# Side-chain replacements in an antibody Fv against a PTS sugar transporter subunit

The target was PTS sugar transporter subunit IIB from Holdemania filiformis.

Target sequence (residues unprefixed): MLKIALVCRFGASTSIFAQRIAEAAGNRKMDVVVDAFPEDKLKSIYKQYDIVLFGPQIQYRLESILKEMPEDFTNYMNIEPQVFGMMDGETALNKALEKIEKA

Starting Fv (heavy chain H: and light chain L:, each numbered sequentially): VH: EVQLQQSGAELVKPGASVKLSCTSSGFNILGQLIQWVKQRPEEGLEWIGRILPPIDLTKYDPKFQGKATITVDTSSNTAYLQLNSLTSEDTALYYCTREDLTSYDDPDYWGQGTLVTVSA VL: DIQMTQSPASLSASVGETVTITCRASGNIENVLSWFQQKQGKSPQLLVYSYPYLVDGVPSRFSGSGSGTQYSLKINSLQPEDFGTYYCQHEDEHPTTFGGGTKLEIK

Predicted complex (target, then binder):
């Protein structure tokens, strides 16, 4: 089972986008869980997930976030603004799988 | 510059319908979450509903089911709020607002409001 | 659905004072709460969005705090331009809810 964490400005759009990624995985018959978290939960949860996706609204904080994270936090990526804004769960899933595969 | 331009004030009779518009400039409406908010005179804010344009997904407060319909015309960058079966309870200022899904430092913008007055 | 209870409903304070406005949710909202300011005759404006981020251009005398079901907006050293009505808002995949508002008046 693949586990994806989504970190962004948490609200209606973030919850919907997580569902779009999970739907894309279900259409491929992949066993994927997508959970959304606020930034302050990242340290406590990152080890439980195969990858962390950062949404556009929080990406300006990425440099600061990475300084506070342990050195073993390496499986993460930014979601492109267009992908998030269009609710493109398919592209988000593809990019996440590519990142995991290269790790 | 980002603006939400709302249509002008409406004076309507009970039982009529009205369609309010909210036009985005400076942004593509497809990358935005659009919401409508009601405010009766000297009262608080009341959420009506929202639309997520790329997937045409709407959500309404149960109080507004059947009263309100939210639509979008992406070619004109405009969102609409239709209010049906108007009564005096619908006399209010109606705001559209947007959240930009594609950037981090864009504040939520609110339109200037459209006053709807329902009068016999 | 989450209900938001905002207190106090009105508050009188002098320029230079520090005030706190509270919003309580009927369930855990995981810091998904925003604060808006509405000056008389104007549209609401976002001050603080989910987890205590200030919108660019909002003075640092404004700060959001809280967790779980209880959240506060603190305004240090009130200025004349800070008087108006303040609303909290919670937004998720369910219908969005606003607090009832707090009218902040000059004493």

All structures and binding effects here were predicted by a model, and experiments might show otherwise.

1. The replacement L:E91W was predicted to diminish binding sharply relative to the starting design, which remained the incumbent. In CDR-L3, the glutamate had rested against target A12. With tryptophan, the complex could not be modelled reliably, suggesting that there was too little room for an indole ring.

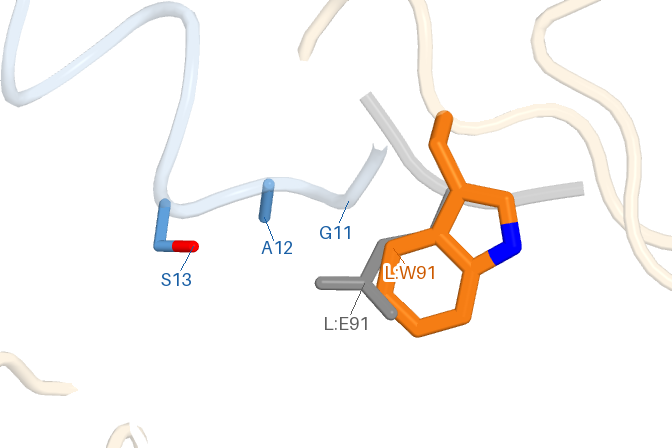
Close-up of L:E91W with target G11, A12 and S13, showing the old side chain in gray, the new one in orange and target residues in blue. Throughout, dashed lines are the polar contacts of just the one model drawn; the text follows the consensus of the predictions, so the two can differ.

2. A candidate combining H:L30Y, L:S34D and L:D92M was predicted to bind worse. The tyrosine kept leucine's contact with M86, L:D34 made no lasting target contact, and the methionine reached F10. New contacts formed around A12, but H:L57 left I16, H:E99 left R9, and the H:D108 salt bridge to R9 broke. These losses may have outweighed the gains.

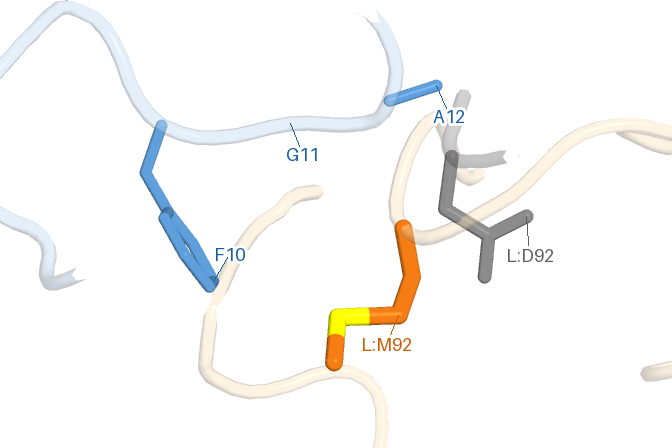
Close-up of L:D92M with target F10, G11 and A12.

3. With H:R50K, H:S103N and H:Y104I, predicted affinity was far lower. H:R50 had lain against A12 and H:Y104 against Q57 and Y60, while H:S103 had only grazed P56 and Q57. No dependable binding arrangement emerged, so the damage could not be traced to any one replacement.

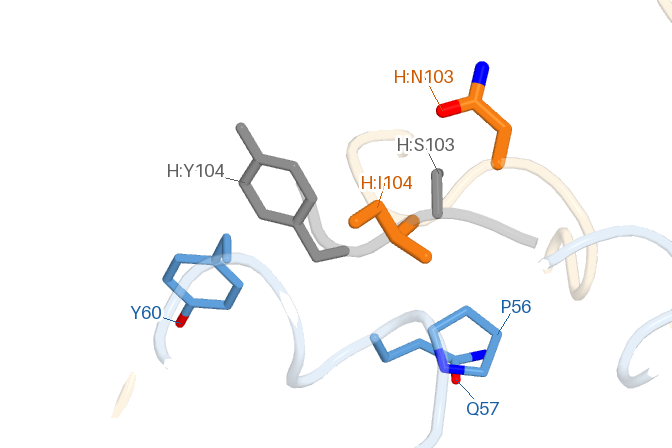
Close-up of H:Y104I and H:S103N with target P56, Q57 and Y60.

4. Together, H:L30H, H:D108P and L:D92N were predicted to diminish binding. Histidine still met M86, and asparagine stayed at the fringe of the interface. Proline, however, lacked the charge that had paired H:D108 with R9, a plausible cost. H:Y104 also lost Q57, and L:E91 and L:E93 lost their hold on A12 and S15, although L:H94 reached A12.

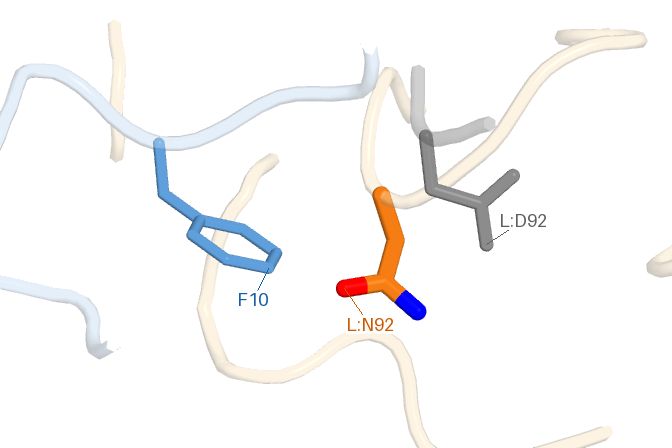
Close-up of L:D92N with target F10, the old binder laid onto the new pose.

5. The candidate carrying H:Y104S, L:E30W and L:E91V was predicted to bind worse. Serine still touched Q57 and Y60, and tryptophan settled against K41. Valine gave up the glutamate's contact with A12 and merely brushed G11, while H:I55 lost M87. Reduced contact at A12 and M87 may have mattered more than the gain at K41.

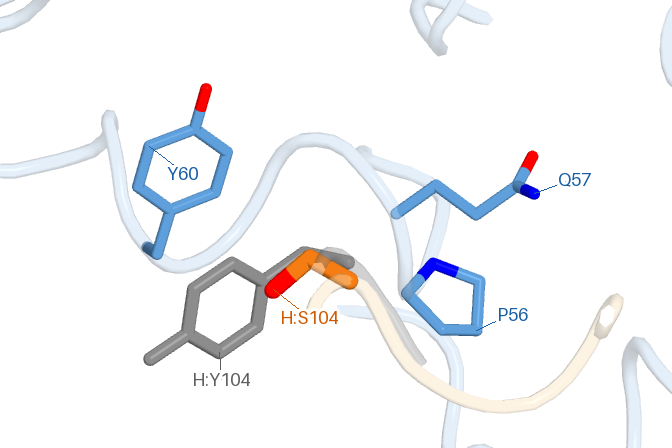
Close-up of H:Y104S with target P56, Q57 and Y60.

6. H:Y104L alone left predicted affinity about the same, and the incumbent stayed. Leucine kept the contact with Y60 but not with Q57. This CDR-H3 position evidently did not require an aromatic ring or a hydroxyl group, and leucine's nonpolar surface seemed an adequate partner for Y60.

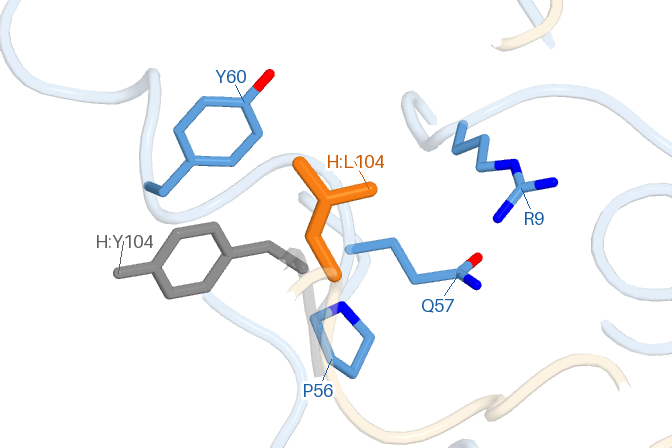
Close-up of H:Y104L with target R9, P56, Q57 and Y60.

7. For L:Y49A, predicted affinity was lower. This framework tyrosine had lain against R9 and hydrogen-bonded to Y60, and alanine was too short to do either. L:Y51 moved against R9, but H:E99 lost its packing there and its hydrogen bond to Q57, and H:I55 lost M87. The tyrosine thus appeared to support the interface beyond its own contacts.

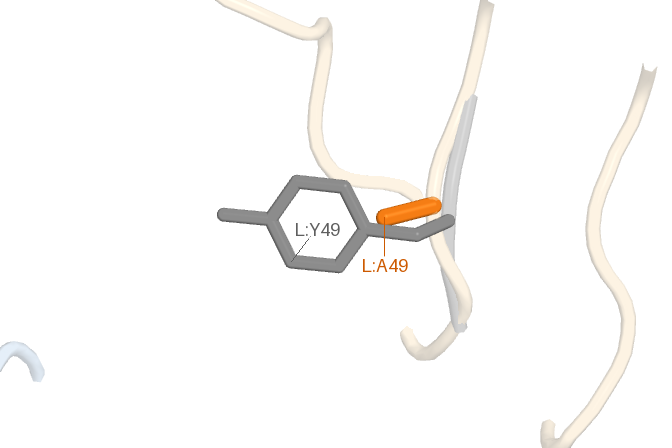
Close-up of L:Y49A, the old binder laid onto the new pose, with no target residue near enough to be drawn.

8. The combination of H:L30I, H:G31V and H:D105S was predicted to boost binding, and it became the incumbent. In CDR-H1, isoleucine preserved the M86 contact, while valine covered G85 and M86 where glycine had only skimmed G85. Neither residue at H:105 had a steady target contact. The gain came although H:E99 lost its packing and salt bridge with R9, and H:L101 left S13. Added nonpolar contact at the methionine was a likely contributor, but the replacements were not tested separately.

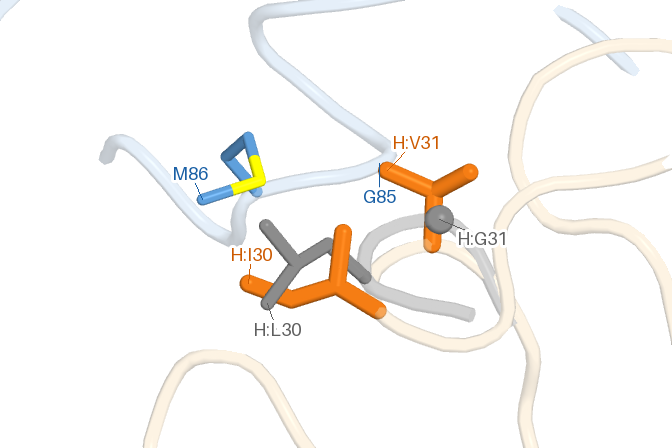
Close-up of H:L30I and H:G31V with target G85 and M86.

9. Against the new incumbent, H:Y104G, L:Y49R and L:E93V were predicted to diminish binding. Glycine left Y60 uncovered by H:104, arginine put a positive charge beside the positive R9, and valine lost the glutamate's packing and hydrogen bond with S15. L:E91 also lost a hydrogen bond to the A12 backbone. Any of these could have hurt, and the restored salt bridge from H:E99 to R9 did not compensate.

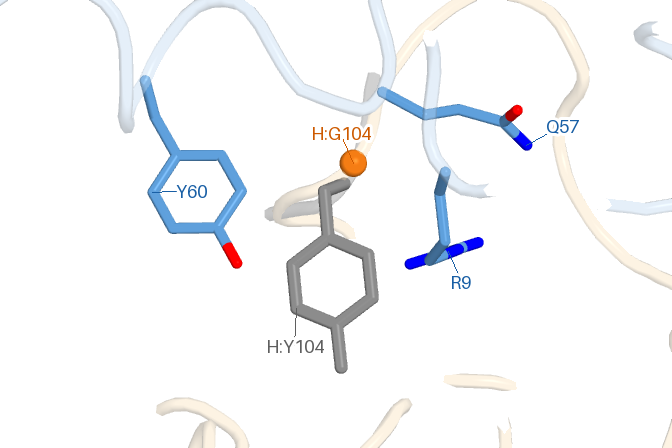
Close-up of H:Y104G with target R9, Q57 and Y60.

10. A candidate with H:P54G, H:L101S and H:T102I was predicted to bind much worse. These positions lost their close contacts with M86, with F84 and G85, and with P81, respectively, and the Fv shifted on the target. H:E99 traded its Q57 hydrogen bond for bonds to the backbone of A12 and S13, while H:I55 left R20 and H:L57 left I16. Stripping contacts from this largely nonpolar stretch probably unseated the heavy chain.

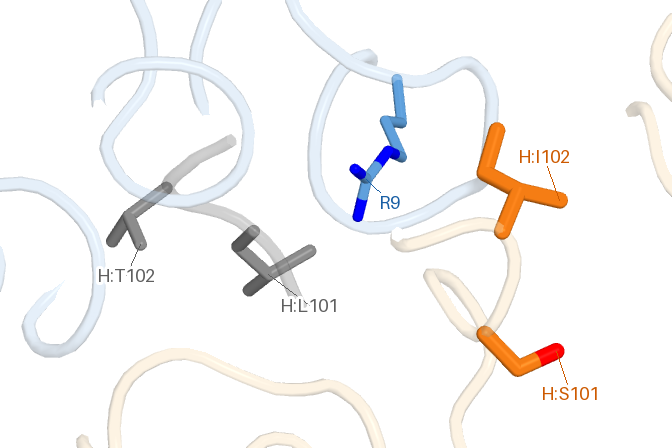
Close-up of H:L101S and H:T102I with target R9, the old binder laid onto the new pose.

11. L:N31G made no appreciable difference to predicted binding and was not kept. The CDR-L1 asparagine's hydrogen bond to D40 disappeared, but L:Y51 formed one in its place. This exchange of donors may explain why the side chain was dispensable.

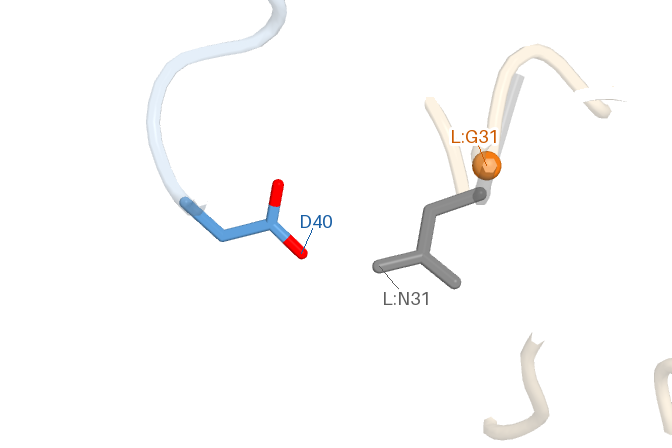
Close-up of L:N31G with target D40.

12. Predicted affinity was much lower with H:I55W, H:S103L and L:Y49E, and the model could not place the Fv with any certainty. H:I55 had fitted against R20 and M87, where tryptophan may have been too large. Glutamate might have complemented the charge of R9, but it displaced a tyrosine that had engaged both R9 and Y60. The individual effects remained unresolved.

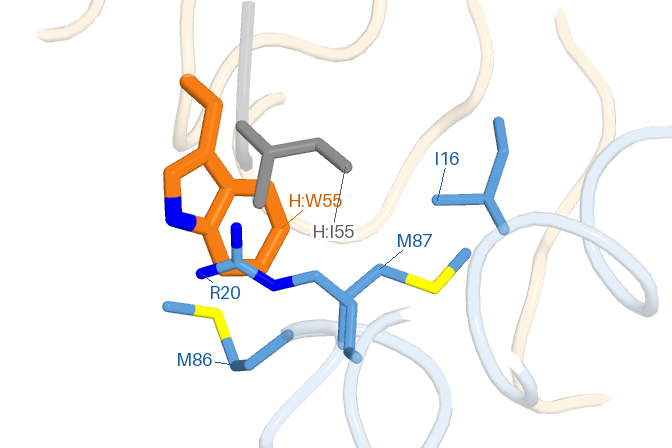
Close-up of H:I55W with target I16, R20, M86 and M87.

13. The replacements H:L101S, H:Y104Q and L:N31K were predicted to diminish binding. Serine kept F84 but lost G85, and glutamine kept Y60 but lost Q57. H:V31 also left M86, and H:E99 lost its hydrogen bond to Q57. Lysine did form a salt bridge with D40, but the charge pair apparently could not offset the thinner heavy-chain contacts.

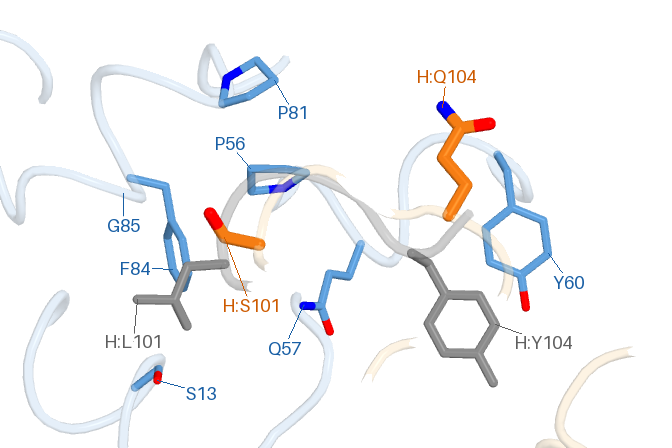
Close-up of H:L101S and H:Y104Q with target S13, P56, Q57, Y60, P81, F84 and G85.

14. With H:V31Y, the Fv was predicted to bind about as well as the incumbent, which was retained. Tyrosine maintained the contacts with G85 and M86 and extended to Q82. The position therefore had room for a large ring, but the extra reach brought no evident benefit.

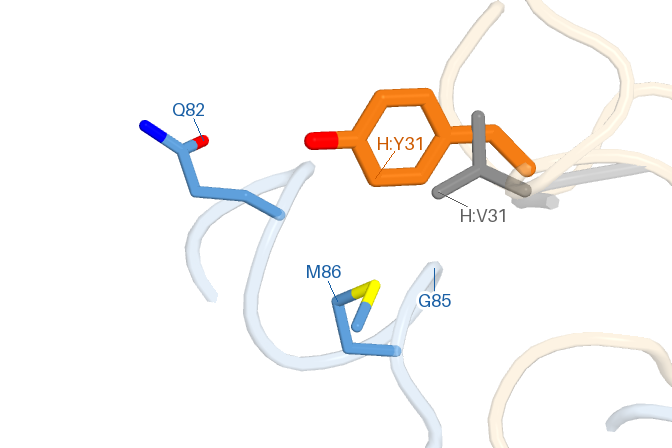
Close-up of H:V31Y with target Q82, G85 and M86.

15. The candidate bearing H:I30S, H:L52Y and L:Y49Q was predicted to bind far worse, and no trustworthy model of its complex resulted. It had altered the residues facing M86, I16 and M87, and R9 and Y60 all at once. Crowding by tyrosine where H:L52 had met I16 and M87 was one possibility, and lost packing at the other positions was another.

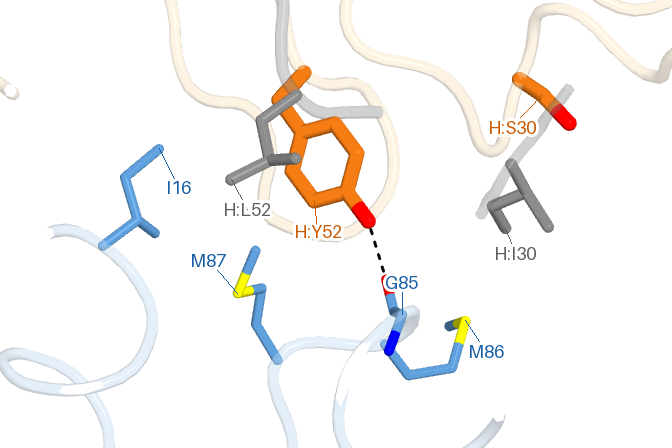
Close-up of H:L52Y and H:I30S with target I16, G85, M86 and M87.

16. H:P54S was predicted to boost binding and was carried into a new incumbent. In CDR-H2, serine kept proline's contact with M86 and added a hydrogen bond to that residue's backbone. Unlike proline, serine can donate hydrogen bonds, which probably accounted for the gain. Elsewhere, H:E99 again lay against R9, while L:E93 lost its hydrogen bond to S15.

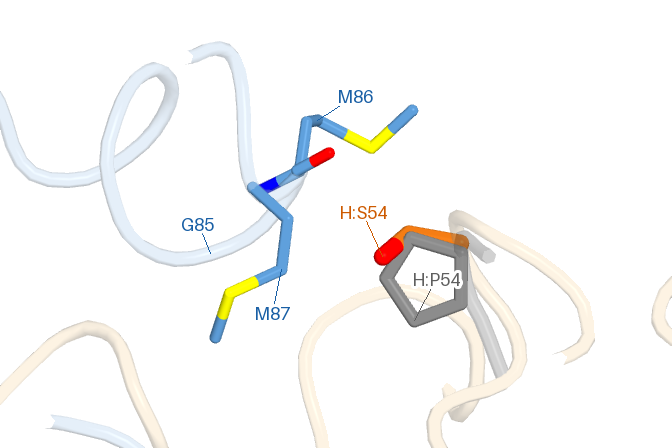
Close-up of H:P54S with target G85, M86 and M87.

17. Combining L:N31G, L:Y51H and L:E93L left predicted affinity essentially unchanged, so the incumbent stood. Glycine gave up the hydrogen bond to D40, and neither tyrosine nor histidine at L:51 held a steady target contact. Leucine extended the contact at S15 to I16 and Q19. The gain and loss may have cancelled, or both may have been minor.

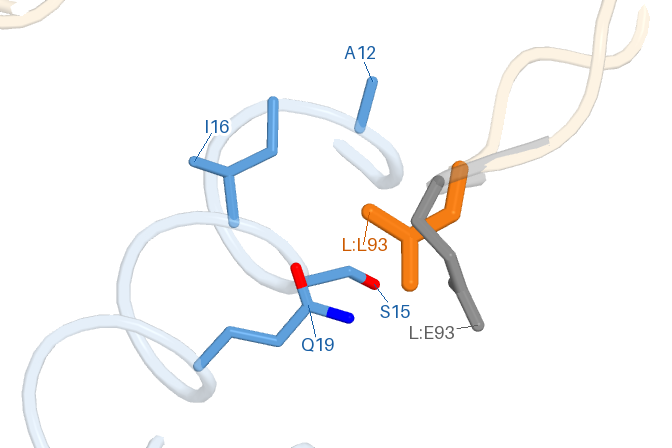
Close-up of L:E93L with target A12, S15, I16 and Q19.

The best design was candidate 16, which carried H:L30I, H:G31V, H:P54S and H:D105S. Its interface was modelled with confidence, and it was predicted to bind better than the starting Fv.

Final sequence: VH: EVQLQQSGAELVKPGASVKLSCTSSGFNIIVQLIQWVKQRPEEGLEWIGRILPSIDLTKYDPKFQGKATITVDTSSNTAYLQLNSLTSEDTALYYCTREDLTSYSDPDYWGQGTLVTVSA VL: DIQMTQSPASLSASVGETVTITCRASGNIENVLSWFQQKQGKSPQLLVYSYPYLVDGVPSRFSGSGSGTQYSLKINSLQPEDFGTYYCQHEDEHPTTFGGGTKLEIK

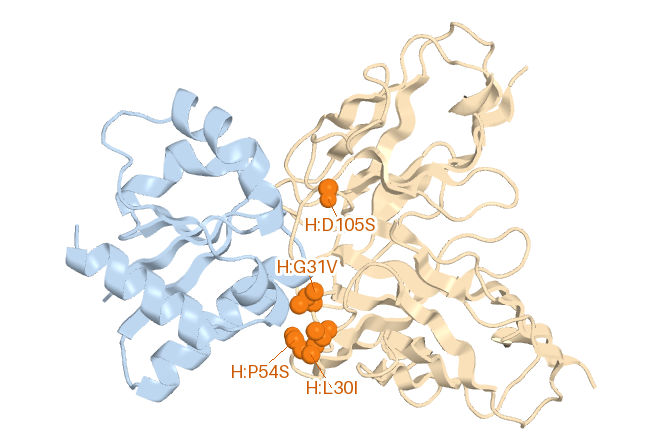
The whole final complex, with the target in pale blue, the binder in pale orange and side chains that differ from the start as orange spheres.

Overall, the predictions favored nonpolar coverage of target F84 through M87 and nearby I16. This came from the aliphatic H:I30, H:V31, H:L52, H:I55, H:L57 and H:L101, with serine at H:54 hydrogen-bonding to the M86 backbone. Around R9, Q57 and Y60, they favored tyrosine at L:49, either tyrosine or leucine at H:104, and retention of the acidic H:D108 and H:E99, although the latter's salt bridge proved dispensable. L:E91 against A12 was also best left in place, whereas H:31 tolerated a large ring and L:31 tolerated glycine.

The clearest changes to avoid were tryptophan at L:91 and alanine at L:49, each of which lowered predicted affinity alone. A positive charge beside R9, larger rings at H:52 or H:55, and serine at H:101 were also disfavored, though only in combination with other replacements.